Reading an antibody interface on a bacterial acylphosphatase, change by change

The surface covered here is a patch of two helices and the loops beside them, with the edge of a strand close by. It is a mixed surface: arginines give one part positive charge, acidic residues give another part negative charge, and a loop containing glycine, histidine and proline offers flatter, less polar ground. The target is an acylphosphatase from Planctomycetota, a member of a family of small enzymes that split acyl phosphates. The binder is an antibody Fv, with a heavy chain (HC) and a light chain (LC).

Each effect described below rests on how a structure prediction model judges the interface; structures and outcomes alike are computed, not measured.

Target sequence: MGESVFHPFATRQAQPYAGSDMERRQVTFQGSVQGVGFRATARTIARGHPVTGWVRNQPDRSVLLEVQGEKSAVDAYLADLRTEMGRLVRAEHAIPSRIDPDEAGFEIRY
Starting binder, HC then LC: VH: QVQLQQSGPELVRPGASVKMSCKASGYTFTSYYMHWVKQRPGQALEWIGMINPYNGEETLNQKFRGKATLNVDKSSNTAYMQLSSLTSEDSAVYYCARLFILSDYWGQGTTLTVSS VL: DIQMTQSPASLSASVGETVTITCRASENDDIVVTWYQQKQGKSPQLLVYNTDKLEEGVPSRFSGSGSGTQFSLKINSLQPEDFGGYFCQHSDGLTTTFGGGTKLEVK

Here is the predicted structure of the unmutated complex.
């Protein structure tokens, strides 16, 4: 109640709801995906969807991404990312992940 | 094909309220934010706010808090904006838009005239 | 609140000329700029996204550039269809701000 209701953006923007429709996916992208603007593109595309999450380069040269939201929003987000960056991706692996109810926005992690 | 069809022009008196609509088709309505934008004649675009169409949560430009209220009806793929306490400064064209960097889609605009 | 200051507000040019329109952000906060064209009486149309990426179907005579707080839209070799309004826009995923606009008119 208090924190989420009284924050100008946290209560009105992308606050995860503890409902059965929310999901989170952890996605690993393999291929020629580092040093090509993948993380910046992933963040920019996220701005158009009601999703939250983050994206990070991994030491094994893959890109790790977590995204949460309603299933159709997560599906649409990932579809748009594939449209823009899919030529660079050789493999994409997704697994379920735990909802972060306090997450806001979509960020690049290092 | 994505289309955003807005309701027709409105002529209202000062102090009244108006509600305009934006019906979306050609995409999954709940998957993208819906934005509202104001443009007075010959002037810049002003962002009013956006709404998450799945849960109805709005994010408003501070300038429009208390002026604009955003809603959706998921069953009809329709977004709504209500403007209250109208003055002549509210006379403008109002757009709904799916502002997404790869595929912007704009409604045709709803003209609001507030006549004193 | 990040403000986008767009200049010039009005610009007269001839077909074949090269013009540059600029936007300045009030703060350097990971600014990414979108550019729109708007013909009179019409909805805005996307030209450049992510600061320097051309939208599909936009002629290569358009280009976007910039970083930090300074951003530009350049139009090489103006064509008759290029006259109209131009706006920059920034969004951080929470709020969206438009520049004041530039009216590009035939001389």

Numbering runs sequentially along each chain, so it may differ from standard antibody schemes. In the starting model, HC lies over the target's G48, H49 and P50 and reaches toward the acidic D80 and E84. LC sits nearer the target's R43 and R47. Each trial makes its change on the current lead, which at first is the starting binder.

1. Is binding to the target preserved, improved, or reduced following HC Y33→L + LC L94→Y? Preserved, by prediction: the pair ranks about level with the starting binder, which stays the current lead. HC Y33, in CDR-H1, packs on the target's H49 and P50, and its backbone bonds to the backbone of G48. L33 keeps all of this and also packs on G48. In CDR-L3, L94 packs on the target's F9, while Y94 turns to H7, A104 and G105. The pose shifts as well, so the two effects can't be separated. A likely reading is that L33 suits this spot because it is still nonpolar.

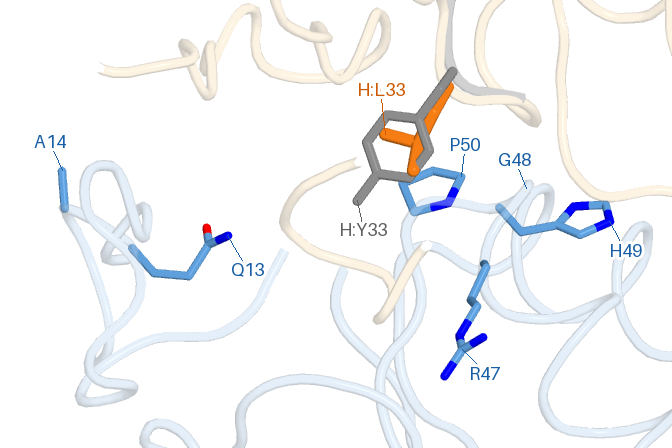
Close-up of HC Y33→L, with the old side chain gray, the new one orange and the target's Q13, A14, R47, G48, H49 and P50 blue. These views use one predicted model apiece and draw its polar contacts as dashes; the text counts only contacts that most of the models share.

2. In the computational model, does HC Y33→Q tighten or loosen the complex with the target? It loosens the complex, and by a large margin; the current lead stays. Y33 starts with its packing on the target's H49 and P50 and its backbone bond to G48. With Q33 the model no longer settles on a dependable arrangement, so there are no new contacts worth reading. Q is polar and lacks an aromatic ring, which probably makes it a poor replacement against this loop.

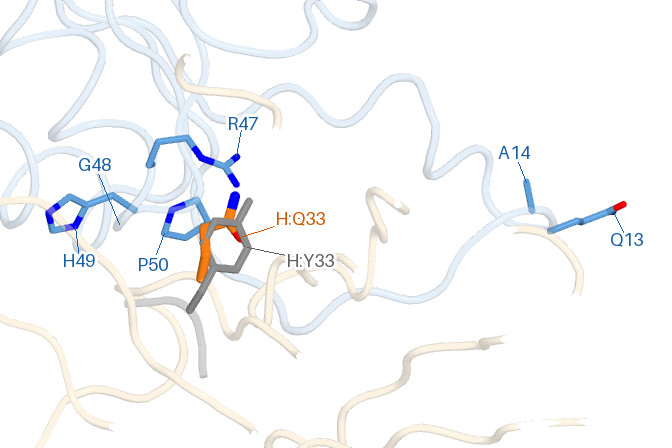
Close-up of HC Y33→Q, with the target's Q13, A14, R47, G48, H49 and P50.

3. Weaker or stronger: the binder with HC L99→P? Stronger, the model predicts, and by a clear step. This becomes the current lead, and P99 is carried forward. In CDR-H3, L99 only grazes the target's G48, whereas P99 packs against it. The pose shifts: LC N50 gains a hydrogen bond to the target's T44, while HC F100 gives up its packing on I45, H49 and D80. The gain may come partly from a compact nonpolar side chain resting on a glycine, which has no side chain of its own.

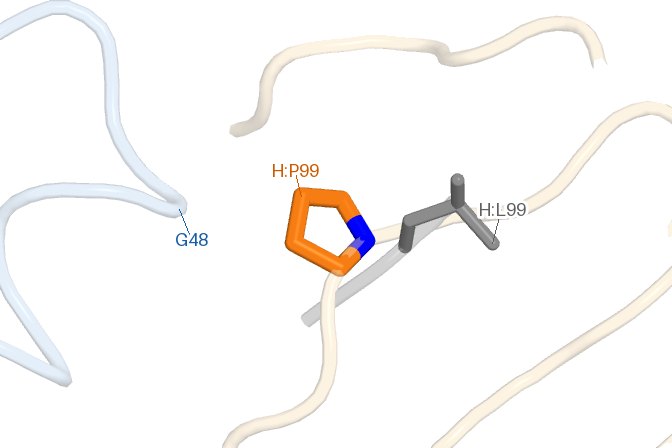
Close-up of HC L99→P, with the target's G48.

4. Predict the direction in which LC V32→P + LC G93→E shifts affinity for the target. Downward; predicted affinity drops, and the current lead stays. V32, in CDR-L1, lightly touches the target's R43 and T44, and P32 keeps only the touch on T44. G93, in CDR-L3, sits lightly by R47, while E93 packs on G105. The pose also shifts, and LC D30 loses its salt bridge with R43. Losing that pairing of opposite charges fits the decline, but the trial can't say which change is responsible.

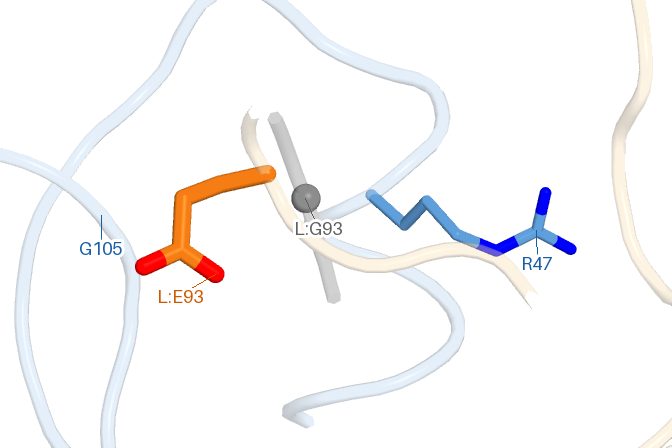
Close-up of LC G93→E, with the target's R47 and G105.

5. Should I expect LC D30→W to leave binding to the target intact, or change it? Change it, for the worse, in the model's view; the current lead stays. D30, in CDR-L1, forms a salt bridge with the target's R43. W30 packs on R43 and on Y110, so it touches more of the surface but carries no charge. The likely lesson is that this broad aromatic contact doesn't repay the lost attraction between opposite charges.

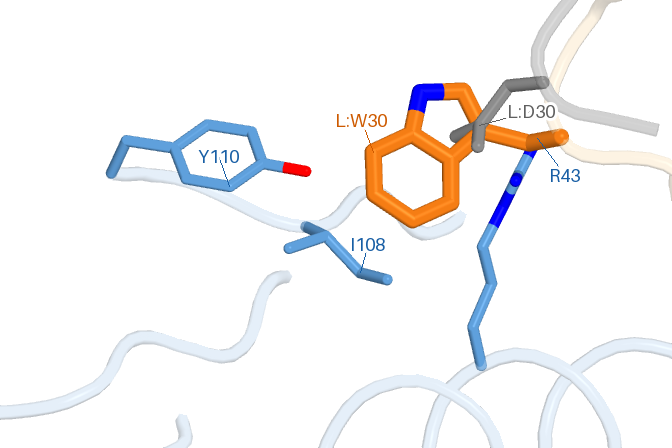
Close-up of LC D30→W, with the target's R43, I108 and Y110.

6. Is binding to the target preserved, improved, or reduced following HC I101→G + LC S91→H? Preserved, as far as the model can tell; the current lead stays. In CDR-H3, I101 packs on the target's I45, while G101, with no side chain, only brushes I45, G48, H49 and D80. In CDR-L3, S91 bonds through its backbone to R47; H91 keeps that bond and adds packing on R47. The pose shifts too. A loss on HC may be balanced by a gain on LC, but this trial can't show it.

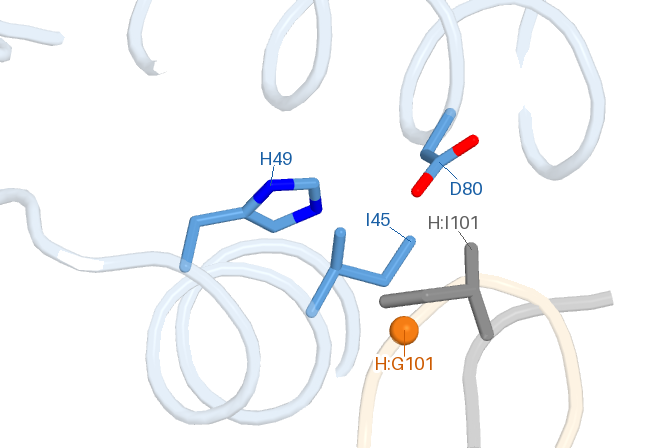
Close-up of HC I101→G, with the target's I45, H49 and D80.

7. In the computational model, does LC D30→I tighten or loosen the complex with the target? It loosens the complex, plainly, and the current lead stays. D30 begins with its salt bridge to the target's R43. I30 still reaches R43, but through a backbone hydrogen bond, and its side chain packs on Y110 as the pose shifts. I has no charge to set against the arginine, which probably explains the drop despite the new contacts.

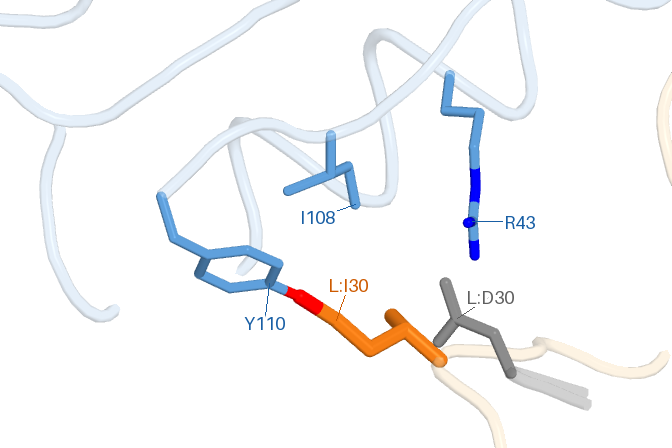
Close-up of LC D30→I, with the target's R43, I108 and Y110.

8. Weaker or stronger: the binder with LC N50→P? Weaker, by prediction, so the current lead stays. N50, in CDR-L2, hydrogen-bonds to the target's T44. P50 has no lasting contact with the target. Nearby, LC Y49 now packs on T44 but loses its hydrogen bond to E84, and the pose shifts. P's side chain has no polar group to replace the one on N, which likely accounts for part of the loss.

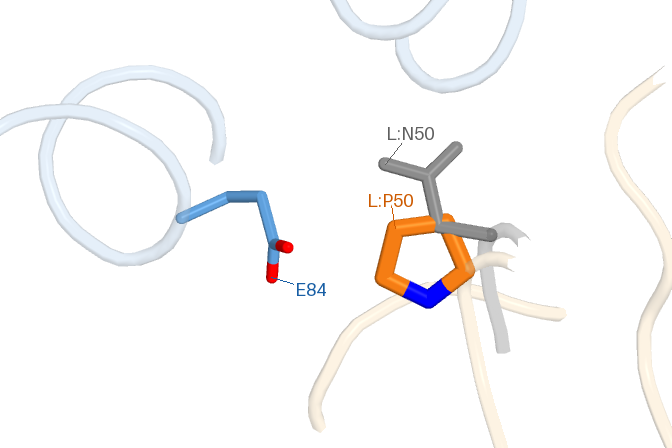
Close-up of LC N50→P, with the old binder laid onto the new pose and the target's E84 drawn.

9. Predict the direction in which LC D30→S + LC Y49→T shifts affinity for the target. Downward; the model expects lower affinity, and the current lead stays. D30 gives up its salt bridge with the target's R43, and S30 merely grazes that arginine. Y49, a framework residue, packs on E84 and hydrogen-bonds to it, while the smaller T49 reaches nothing on the target. Both sites lose contact, so the blame can't be divided between them.

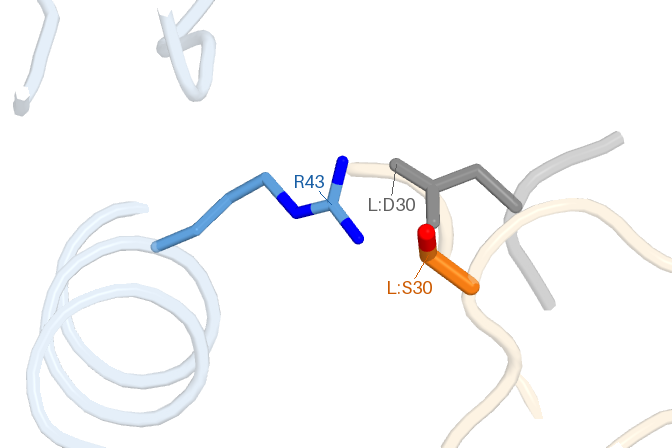
Close-up of LC D30→S, with the target's R43.

10. Should I expect HC S31→A to leave binding to the target intact, or change it? Change it, for the better, the model predicts, and clearly so. This becomes the current lead, now carrying A31 along with P99. S31, in CDR-H1, bonds through its backbone to the target's H49, and its side chain hydrogen-bonds to S72, both to the side chain and to the backbone. A31 keeps only the bond to H49. On paper that is a loss, so the contacts don't explain the gain.

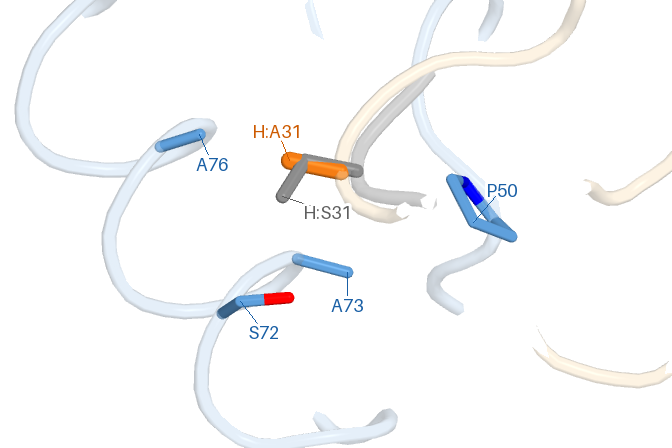
Close-up of HC S31→A, with the target's P50, S72, A73 and A76.

11. Is binding to the target preserved, improved, or reduced following LC V32→S? Preserved, in the model; the current lead stays. V32 lies at the margin of the interface, lightly touching the target's T44 and R47, and S32 touches the same two residues just as lightly. Swapping a nonpolar side chain for a small polar one probably matters little where contact is this slight.

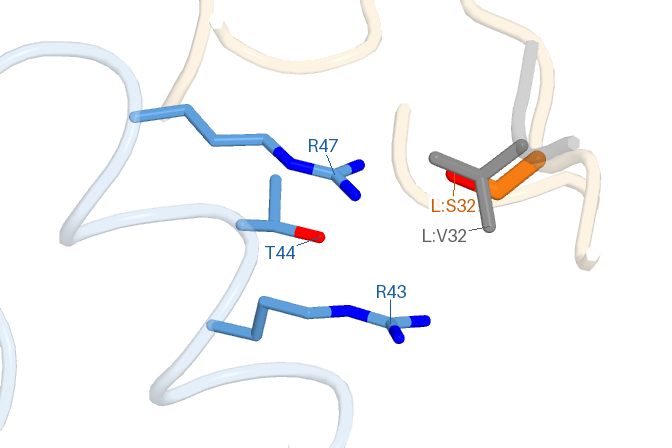
Close-up of LC V32→S, with the target's R43, T44 and R47.

12. In the computational model, does HC F100→Q + LC I31→V tighten or loosen the complex with the target? Neither; the modelled complex holds about level, and the current lead stays. In this lead, F100 in CDR-H3 only brushes the target's D80, and Q100 only brushes T44. I31, in CDR-L1, touches nothing on the target, and nor does V31. With so little contact before or after, a level result is unsurprising, though the pair leaves each change's own effect unknown.

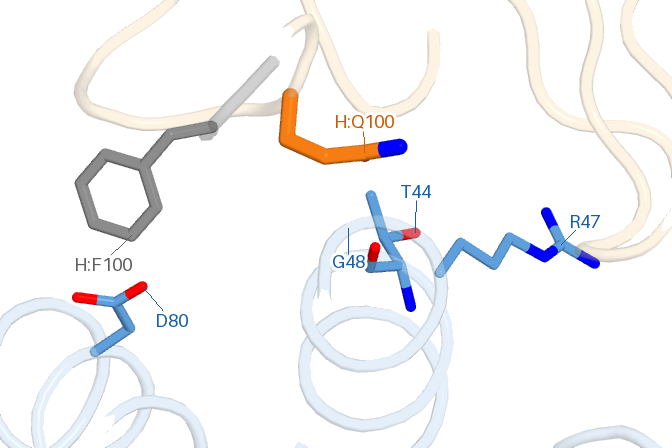
Close-up of HC F100→Q, with the target's T44, R47, G48 and D80.

13. Weaker or stronger: the binder with LC V32→Y? Neither, by prediction; the current lead stays. Y32 replaces V32's light touches on the target's T44 and R47 with packing on A40 and R43, and LC N50 now packs on T44. The larger aromatic side chain finds more to touch, yet the model sees no benefit. The contacts don't explain why.

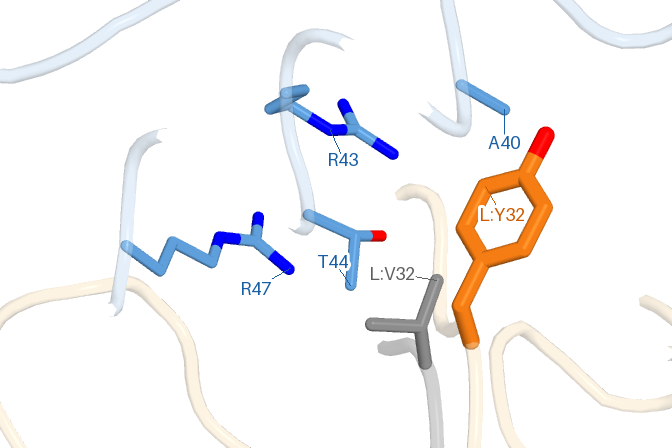
Close-up of LC V32→Y, with the target's A40, R43, T44 and R47.

14. Predict the direction in which LC S91→K shifts affinity for the target. Downward; predicted affinity falls, and the current lead stays. S91 bonds through its backbone to the target's R47. K91 loses that bond and just grazes the arginine. The pose shifts, HC I101 no longer packs on T44, and LC N50 loses its hydrogen bond there. Placing one positive charge beside another is a likely cause.

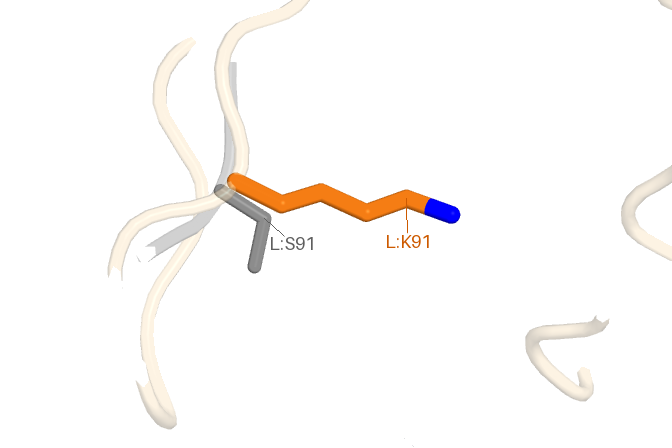
Close-up of LC S91→K, with the old binder laid onto the new pose and no target residue close enough to be drawn.

15. Should I expect HC Y32→R + HC Y54→F to leave binding to the target intact, or change it? Change it, for the worse, and the predicted loss is large; the current lead stays. Y32, in CDR-H1, packs on the target's H49, A76 and D80 and hydrogen-bonds to D80. R32 forms a salt bridge with D80 and both packs on and bonds to H49, but no longer packs on A76. Y54, in CDR-H2, packs on D21 and E70 and hydrogen-bonds to D21; F54 keeps the packing and, having no hydroxyl, loses the bond. These contacts don't account for so large a fall, and the two changes can't be told apart.

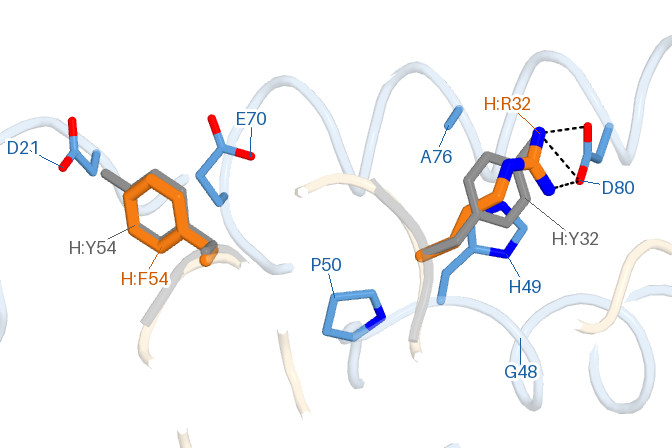
Close-up of HC Y32→R and HC Y54→F, with the target's D21, G48, H49, P50, E70, A76 and D80.

16. Is binding to the target preserved, improved, or reduced following HC F100→Q + HC L102→R? Improved, the model predicts, by a clear step, and this becomes the current lead. Both sites are in CDR-H3. F100 brushes the target's D80, while Q100 packs on it and hydrogen-bonds to it. L102 packs on E84, and R102 forms a salt bridge with it. As the pose shifts, HC H35 bonds to the backbone of R47, though HC Y32 loses its bond to D80 and HC T30 its bond to S72. Polar and positive side chains facing acidic residues probably help, but the credit belongs to the pair.

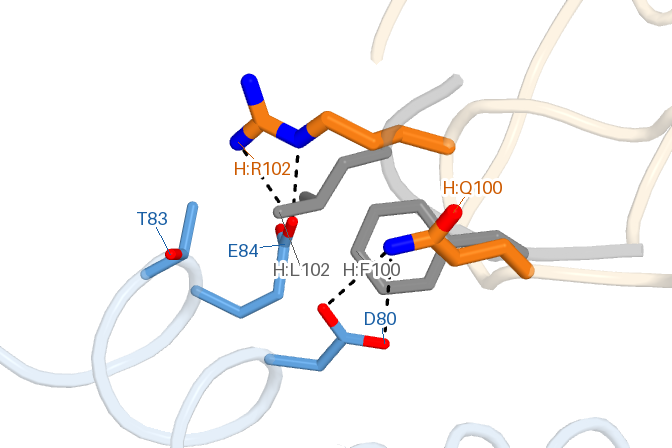
Close-up of HC L102→R and HC F100→Q, with the target's D80, T83 and E84.

The overall best is this lead, with HC S31→A, L99→P, F100→Q and L102→R and an unchanged LC. It is predicted to be far better than the starting binder, and the model is confident in its interface.

Final binder, HC then LC: VH: QVQLQQSGPELVRPGASVKMSCKASGYTFTAYYMHWVKQRPGQALEWIGMINPYNGEETLNQKFRGKATLNVDKSSNTAYMQLSSLTSEDSAVYYCARPQIRSDYWGQGTTLTVSS VL: DIQMTQSPASLSASVGETVTITCRASENDDIVVTWYQQKQGKSPQLLVYNTDKLEEGVPSRFSGSGSGTQFSLKINSLQPEDFGGYFCQHSDGLTTTFGGGTKLEVK

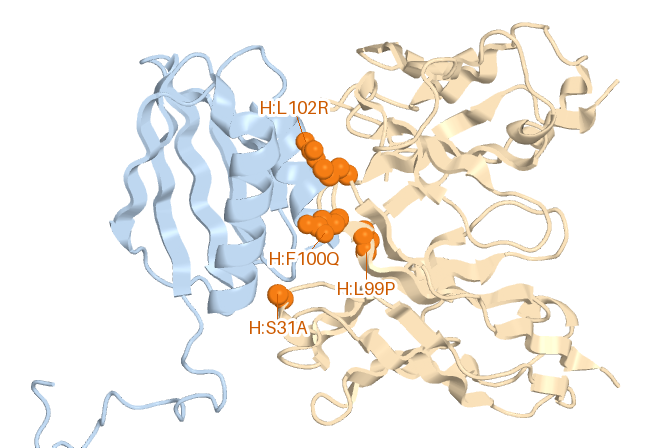
The whole final complex, with the target pale blue, the binder pale orange and the side chains that differ from the start shown as orange spheres.

What does this target want from a binder? Over G48, H49 and P50, the predictions favor a nonpolar or aromatic side chain at HC 33: Y works, L is tolerated alongside another change, and Q is strongly disfavored. P at HC 99 is favored beside G48. A at HC 31 is favored too, for reasons the contacts leave open.

Toward the acidic D80 and E84, the predictions favor Q at HC 100 together with R at HC 102. Q100 without R102, tried alongside a different change, brings no gain. Positive charge isn't welcome everywhere near D80: R at HC 32, paired with the loss of the hydroxyl at HC 54, is strongly disfavored. Keeping both tyrosines is the safer course.

Toward the arginines, keep D at LC 30. W and I each weaken the predicted complex, and S does so in company with a second change. In the final model the salt bridge to R43 comes from the neighboring LC D29, while D30 bonds to R43 through its backbone and to Y110 through its side chain. At LC 91, by R47, keep S and avoid K; H is tolerated in a pair. Keep N at LC 50, where P is disfavored and N bonds to T41 in the final model. LC 32 is forgiving, accepting V, S or Y, while P there is tried only in a pair that does worse.

In short, the predictions favor matching charge and polarity to each part of the surface, and they warn against counting contacts alone.